# Tuning a nanobody against a GIY-YIG domain

The target is a bacterial GIY-YIG domain-containing protein.

Target sequence: MAEQSWVVYLLKCGDNTLYCGVTNDLDRRLRQHNGEIKGGAKYTQARRPCELVYQEGCEDKSSAMKREYNLKQLSRIQKERLFERGA

Starting nanobody, numbered sequentially along the chain: QVQLQESGGGLVQAGGSLTLSCAVSGLDVEYFAMGWFRQAPGKEREFVAAIYPLGDTTYYTDSVKGRFTISRDNAKNTVFLQMNSLKPEDTAVYYCAASKKGRVTYYSDESEYAYWGQGTQVTVSS

Predicted structure:
Amino acid sequence: MAEQSWVVYLLKCGDNTLYCGVTNDLDRRLRQHNGEIKGGAKYTQARRPCELVYQEGCEDKSSAMKREYNLKQLSRIQKERLFERGA
Amino acid sequence: QVQLQESGGGLVQAGGSLTLSCAVSGLDVEYFAMGWFRQAPGKEREFVAAIYPLGDTTYYTDSVKGRFTISRDNAKNTVFLQMNSLKPEDTAVYYCAASKKGRVTYYSDESEYAYWGQGTQVTVSS
Repeated sequence: MAEQSWVVYLLKCGDNTLYCGVTNDLDRRLRQHNGEIKGGAKYTQARRPCELVYQEGCEDKSSAMKREYNLKQLSRIQKERLFERGA
Repeated sequence: QVQLQESGGGLVQAGGSLTLSCAVSGLDVEYFAMGWFRQAPGKEREFVAAIYPLGDTTYYTDSVKGRFTISRDNAKNTVFLQMNSLKPEDTAVYYCAASKKGRVTYYSDESEYAYWGQGTQVTVSS
């Protein structure tokens, strides 16, 4: 039932940089990043507003952390191709 | 226009193997989550396997783990499902699917997939 609790995501921040994170509660985490509630990250706090541009569900925390590491190694162009296109 | 076309289905004896192919045009399979679903007679369509964009991260429903392998060939823009040790309960129409752009919140949820093939029949005789 709770097979999709972990998510890896990308934010596009106000300075056009990308932030990659993992969470088990994406809606709450986004509110934290954008200052609606406490608990944001120093990186995104300095670069608000941050827009969710990509997300993928993972089976568990370990899978999410491995996937986060892999996404962080990608070029900007590769990351853009995950979410930019098109209409 | 996005088009997904499955092939490779057929009749096979229990214990046998089949490879399904999904030829894709109109999107780059490397940058989408790709999935296989199946629908047995009288049942709802169910998740079989998924492969995530950019890499080899894969997920499988429990009943096929160790027997089925999803893969893709980015140069041919084609997704595969290698099915080994087939059982009569694997009999179904198999569908290839591609995610909505920018997300697959949960890989086994049909609503996360925007593009679907027409399916290929796999029949496993006992």

Every structure and binding effect described here is a computed prediction, and nothing has been measured.

## CDR2 and CDR1

The first step is the CDR2 mutation L54->R, and predicted affinity falls. The binder's L54 rests against the target's L74, Q78 and L82, while its backbone hydrogen-bonds to target R67. With arginine, the model finds no convincing way to dock the nanobody. A long, charged side chain probably suits this leucine-rich patch poorly, so the starting design remains the template.

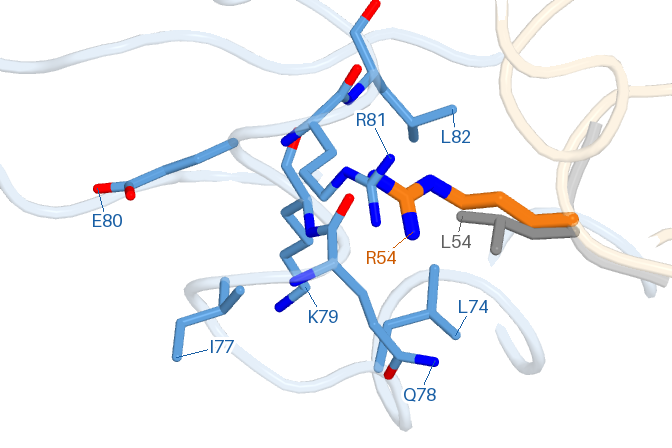
L54->R laid onto the earlier pose near target L74, Q78 and L82, with the old side chain gray, the new one orange and target residues blue. Only one of the repeated predictions is pictured each time, with dashes for its possible hydrogen bonds; the text counts only contacts that most of the models share.

Next, G26->D in CDR1 gives a predicted gain. Neither residue touches the target consistently, so direct contacts do not explain the result, although the binder's Y107 picks up a hydrogen bond to target E59. D26 joins the template.

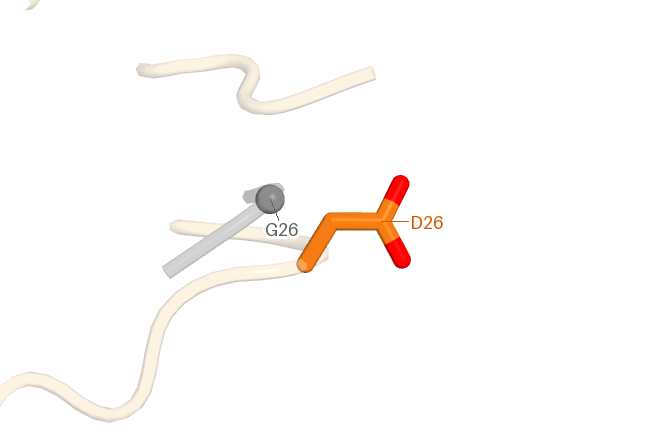
G26->D, with no target residue close enough to be drawn.

## Positions 101 and 52

With K101->E in CDR3, the nanobody is far less likely to bind, by the model. The lysine hydrogen-bonds to the backbone of target R81 and lies along L82, F83 and E84. The glutamate variant has no reliable docked structure, perhaps because it gives up that bond and brings negative charge near the target's E84. The template keeps K101.

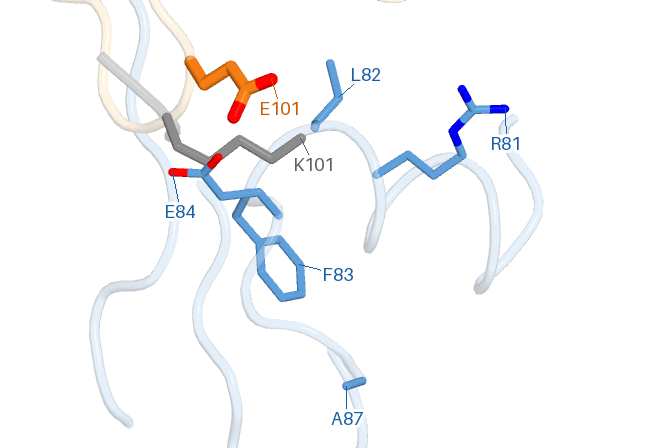
K101->E beside target R81, L82, F83 and E84.

Combining Y52->R with K101->E produces a design that is expected to be a stronger binder. In CDR2, Y52 lay against the target's E56 and G57 and hydrogen-bonded to the G57 backbone. R52 instead forms a salt bridge with E56 and leans on target R67, despite their like charges. E101 pairs with target R85, which also gains contacts with the binder's V2, D26 and F32.

Since K101->E alone is a large predicted loss on the same template, R52 evidently makes the difference, though it is not tested without E101. Both mutations are carried forward.

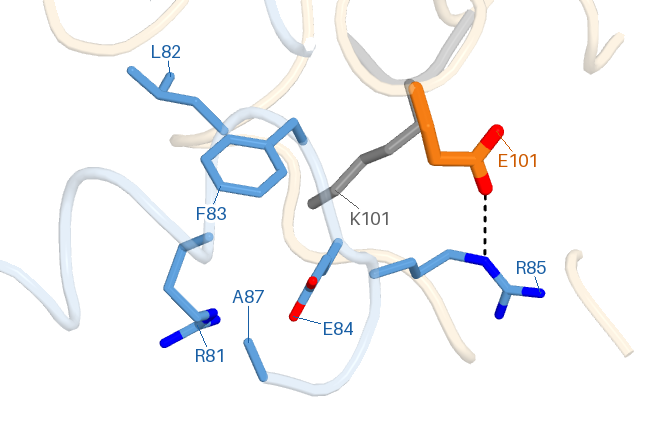
K101->E, one of this step's two mutations, with target R81 through R85.

## CDR3 and the ends of the target chain

Making D26->G and Y106->R together leaves predicted affinity about the same. G26 loses the backbone hydrogen bond to target R85 and only grazes that residue. In CDR3, Y106 lay against target Q4 and hydrogen-bonded to its backbone, whereas R106 touches E3. The lost contacts appear dispensable or offset, and the template stays as it is.

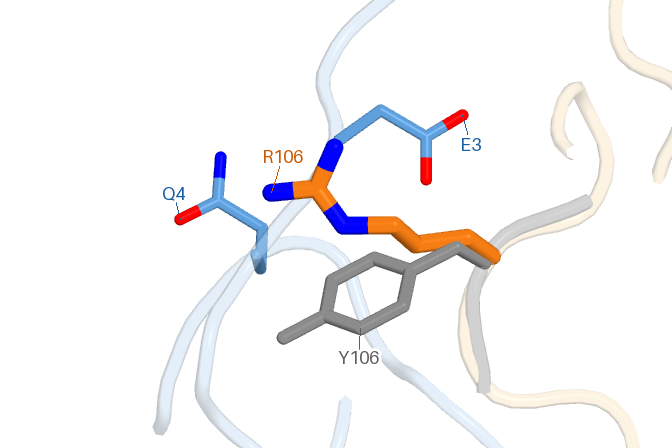
Y106->R near target E3 and Q4.

The modelled interface deteriorates sharply with E101->K and G102->V. Lysine returns to the target's R81 backbone, but the salt bridge to R85 goes, as do that arginine's contacts with the binder's V2, D26 and F32. G102 makes backbone hydrogen bonds to both the target's strand, at Q55, and its helix, at L82. Valine keeps only the Q55 link. Glycine's small size and flexibility may be what lets it reach both, but either mutation could be responsible, and neither is kept.

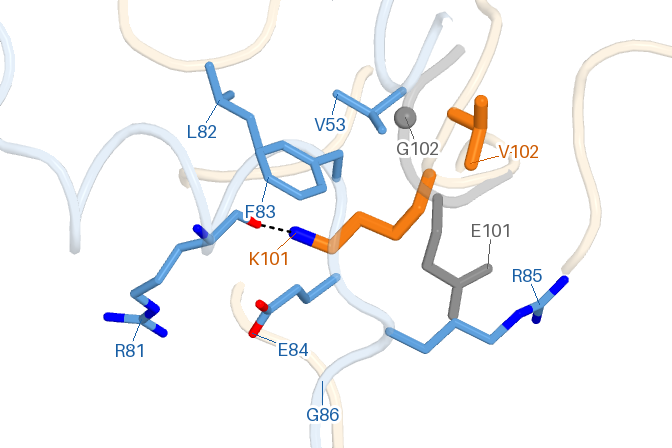
E101->K and G102->V among target V53, L82, F83 and R85.

Y106->R on its own brings no appreciable predicted change. The tyrosine's contacts with target Q4 disappear, and arginine finds no lasting partner. This suggests that the target's N-terminus contributes little, and the template retains Y106.

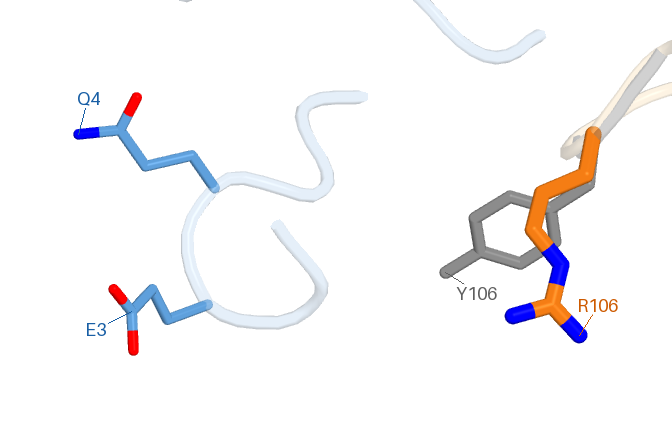
Y106->R alone, with target E3 and Q4.

## Along the target's strand

R52->H comes with a large predicted loss. The binder's arginine bridges to target E56, at the strand that CDR3 also binds, and the histidine variant cannot be placed with confidence. Histidine is shorter and mostly uncharged at neutral pH, so it probably cannot replace that ion pair. R52 stays.

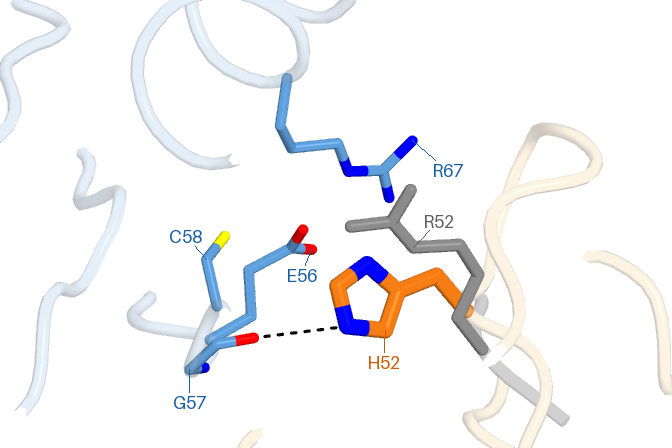
R52->H near target E56, G57, C58 and R67.

After G102->Q and T105->L, the nanobody is expected to be a much weaker binder. Q102 touches target F83 and keeps the backbone bond to Q55 but, like valine, loses the one to L82. L105 trades threonine's hydrogen bond to target Q55 for packing against Q55 and E56. The binder's V2 and D26 also let go of target R85, and its Y31 leaves L82. Suspicion again falls on replacing the glycine, without isolating it, and both mutations are dropped.

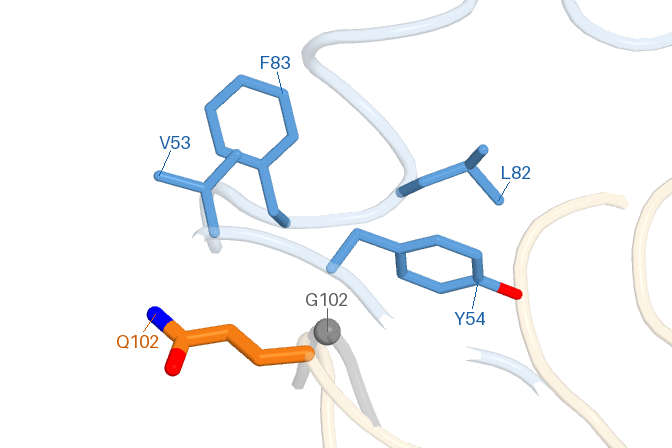
G102->Q beside target V53, Y54, L82 and F83.

Predicted affinity falls steeply with R52->Y and T105->V. The tyrosine lies against the target's E56, C58 and R67 and hydrogen-bonds to the G57 backbone, but it cannot form a salt bridge. V105 gives up the hydrogen bond to target Q55 and makes a backbone bond to G57. Meanwhile, the binder's E101 loses its salt bridge to target R85. The result echoes the earlier pairing of Y52 with E101, and the template is unchanged.

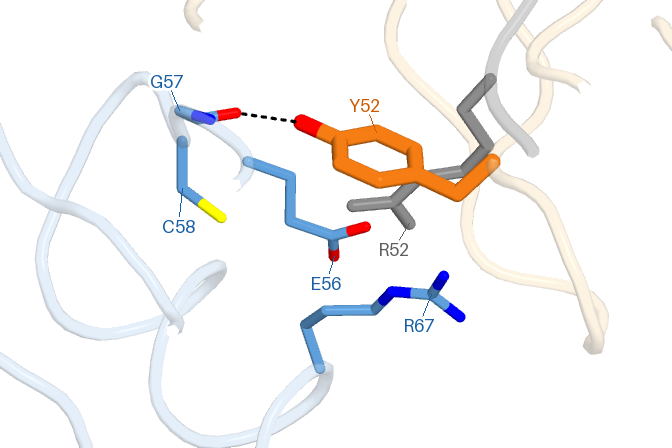
R52->Y with target E56, G57, C58 and R67.

R52->N makes binding much less likely, by the model, and leaves no trustworthy pose. Asparagine is polar but short and neutral. Taken with histidine, it suggests that this template needs arginine's reach and positive charge opposite target E56, so R52 is retained.

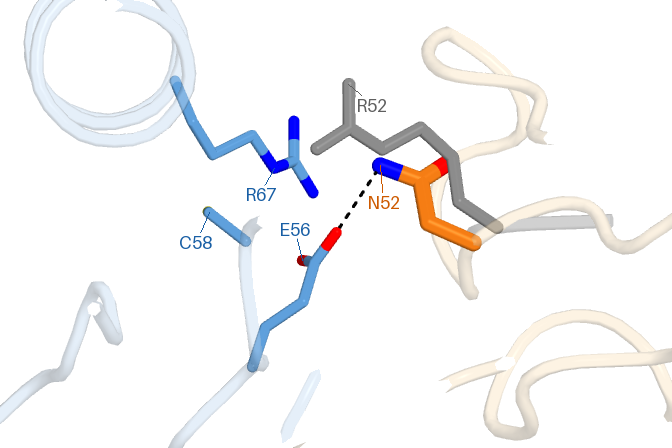
R52->N near target E56, C58 and R67.

## Hydrophobic and aromatic contacts

The step combining L54->E and Y106->W is a large predicted loss. In the template, L54 covers the target's L74 and L82, and Y106 meets Q4. The variant does not settle into a dependable complex. Charge against the leucine patch is the likelier cause, given the earlier arginine at position 54, though the tryptophan is not tested separately. Neither is adopted.

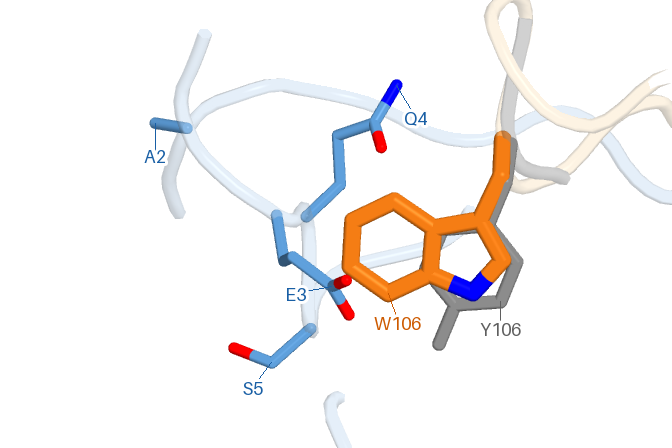
Y106->W laid onto the earlier pose, near target A2, E3, Q4 and S5.

With Y31->H and Y107->H, the modelled interface deteriorates greatly. The binder's Y31, in CDR1, lies across helix residues Q78, R81 and L82 of the target, while its Y107 hydrogen-bonds to target E56. Smaller rings may cover less surface and reach less far, but no credible pose emerges to show which loss matters. Both tyrosines stay.

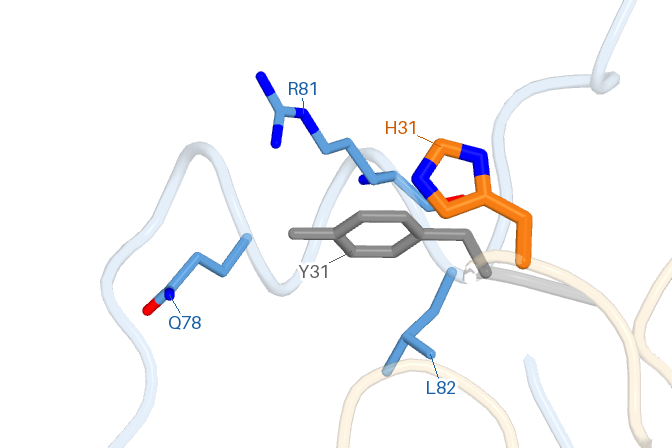
Y31->H beside target Q78, R81 and L82.

T105->V by itself makes the nanobody more likely to bind, by the model. Valine has nearly the shape of threonine, with a methyl group in place of the hydroxyl. It gives up the hydrogen bond to target Q55 and packs against V7 and Q55, while the binder's Y106 stops resting on target Q4. The nonpolar contact plausibly outweighs the lost bond. This result also points to R52->Y as the cause of the loss when the two were paired. V105 enters the template.

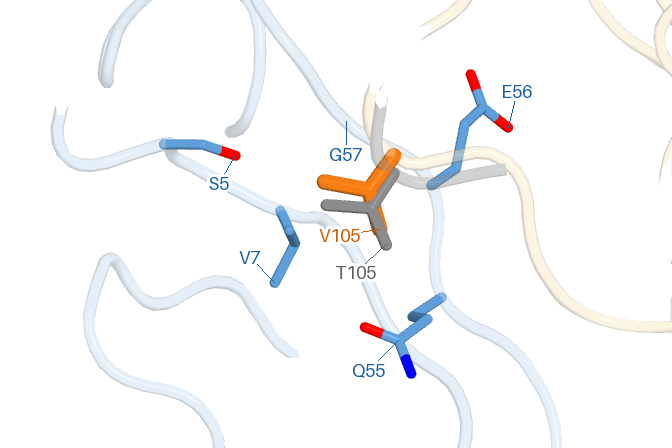
T105->V among target V7, Q55, E56 and G57.

R52->A with L54->F is expected to give a far weaker binder. Alanine removes the salt bridge to target E56, and phenylalanine puts a bulkier ring where leucine met the target's L74 and L82. The docking becomes uncertain. Losing R52 could be enough to explain this, so phenylalanine's own effect remains open. Both are discarded.

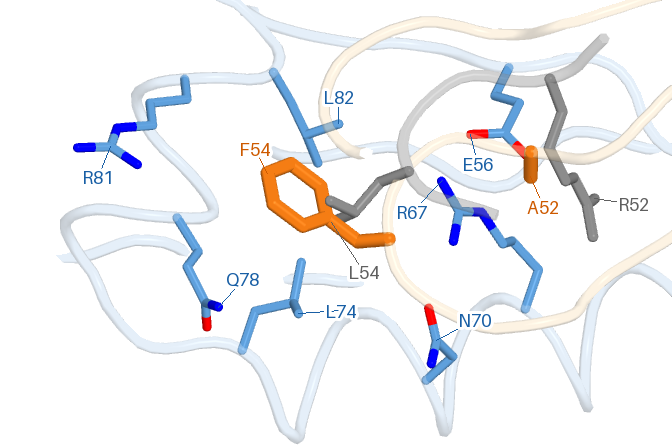
R52->A and L54->F with target E56, R67, L74 and L82.

## CDR3 between strand and helix

Predicted affinity holds roughly steady with V105->H and Y107->L. Histidine loses the contact with target V7 but hydrogen-bonds to Q55, and leucine gives up the tyrosine's bond to target E56 without a replacement. The binder's R52 shifts from target R67 toward E56 and the G57 backbone, and its V104 meets target Y54. These exchanges may cancel out, and the template does not change.

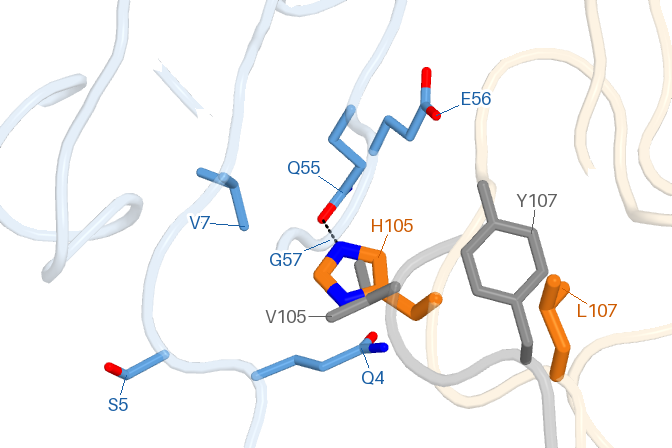
V105->H and Y107->L near target V7, Q55 and E56.

The modelled interface improves with F32->Y and E101->I. Isoleucine swaps the salt bridge to target R85 for packing against L82, F83 and E84, the stretch that lysine originally covered. In CDR1, Y32 only brushes target R85, where phenylalanine had rested, and the binder's V2 loses that contact too. A hydrophobic side chain beside leucine and phenylalanine is a plausible source of the gain, but the two mutations are not separated. Both go into the template.

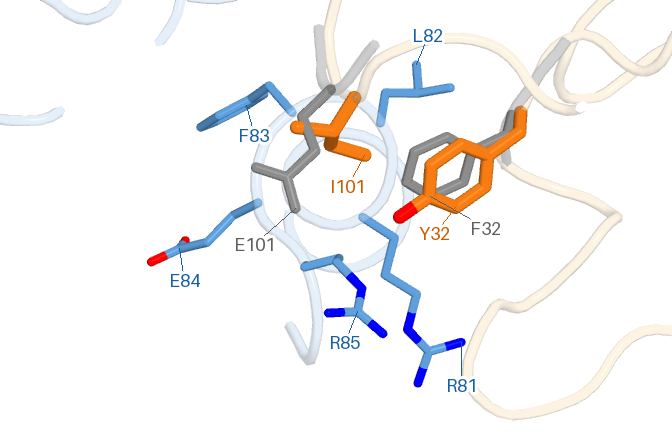
F32->Y and E101->I with target L82, F83, E84 and R85.

V104->K sends predicted affinity down sharply. Lysine keeps the backbone hydrogen bonds to the target's Q55 and G57. The binder's R103 stops packing against Q55, while its D28 gains a salt bridge to target R81. These changes do not clearly explain so large a loss, although valine's preference for strand conformations may matter. V104 stays.

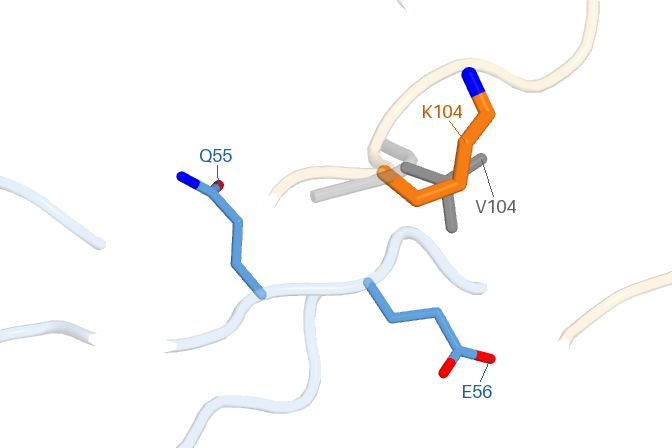
V104->K beside target Q55 and E56.

## The complex as a whole

The best design carries G26->D, F32->Y, Y52->R, K101->I and T105->V. It is expected to be a much stronger binder than the starting nanobody, and its interface is modelled with confidence.

Final sequence: QVQLQESGGGLVQAGGSLTLSCAVSDLDVEYYAMGWFRQAPGKEREFVAAIRPLGDTTYYTDSVKGRFTISRDNAKNTVFLQMNSLKPEDTAVYYCAASKIGRVVYYSDESEYAYWGQGTQVTVSS

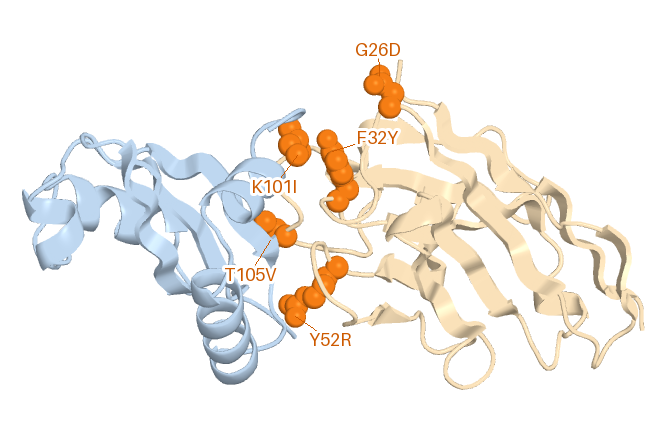
The final complex, with the target pale blue, the binder pale orange and side chains that differ from the start as orange spheres.

## What this target wants

The predictions favor a CDR3 that runs along the target's strand, with backbone hydrogen bonds from G102 and V104 to target Q55 and G57. The binder's G102 also links to target L82, a bond that both larger replacements lose. Valine is preferred over lysine at binder position 104 and over threonine at 105, where it reaches target V7.

In CDR2, the model favors a long, positive side chain at position 52 opposite target E56, and leucine at 54 against target L74 and L82. The target's helix is further covered by the binder's Y31 and I101, although neither is tested in isolation. At the edge, the binder's D26 ends up salt-bridged to target R85, while positions 106 and 107 appear more forgiving.

The predictions argue against shortening or neutralizing R52, placing charge at binder positions 54 or 104, and probably enlarging G102. Glutamate at position 101 is favored only in the company of R52, so a side chain is best judged together with the rest of the interface.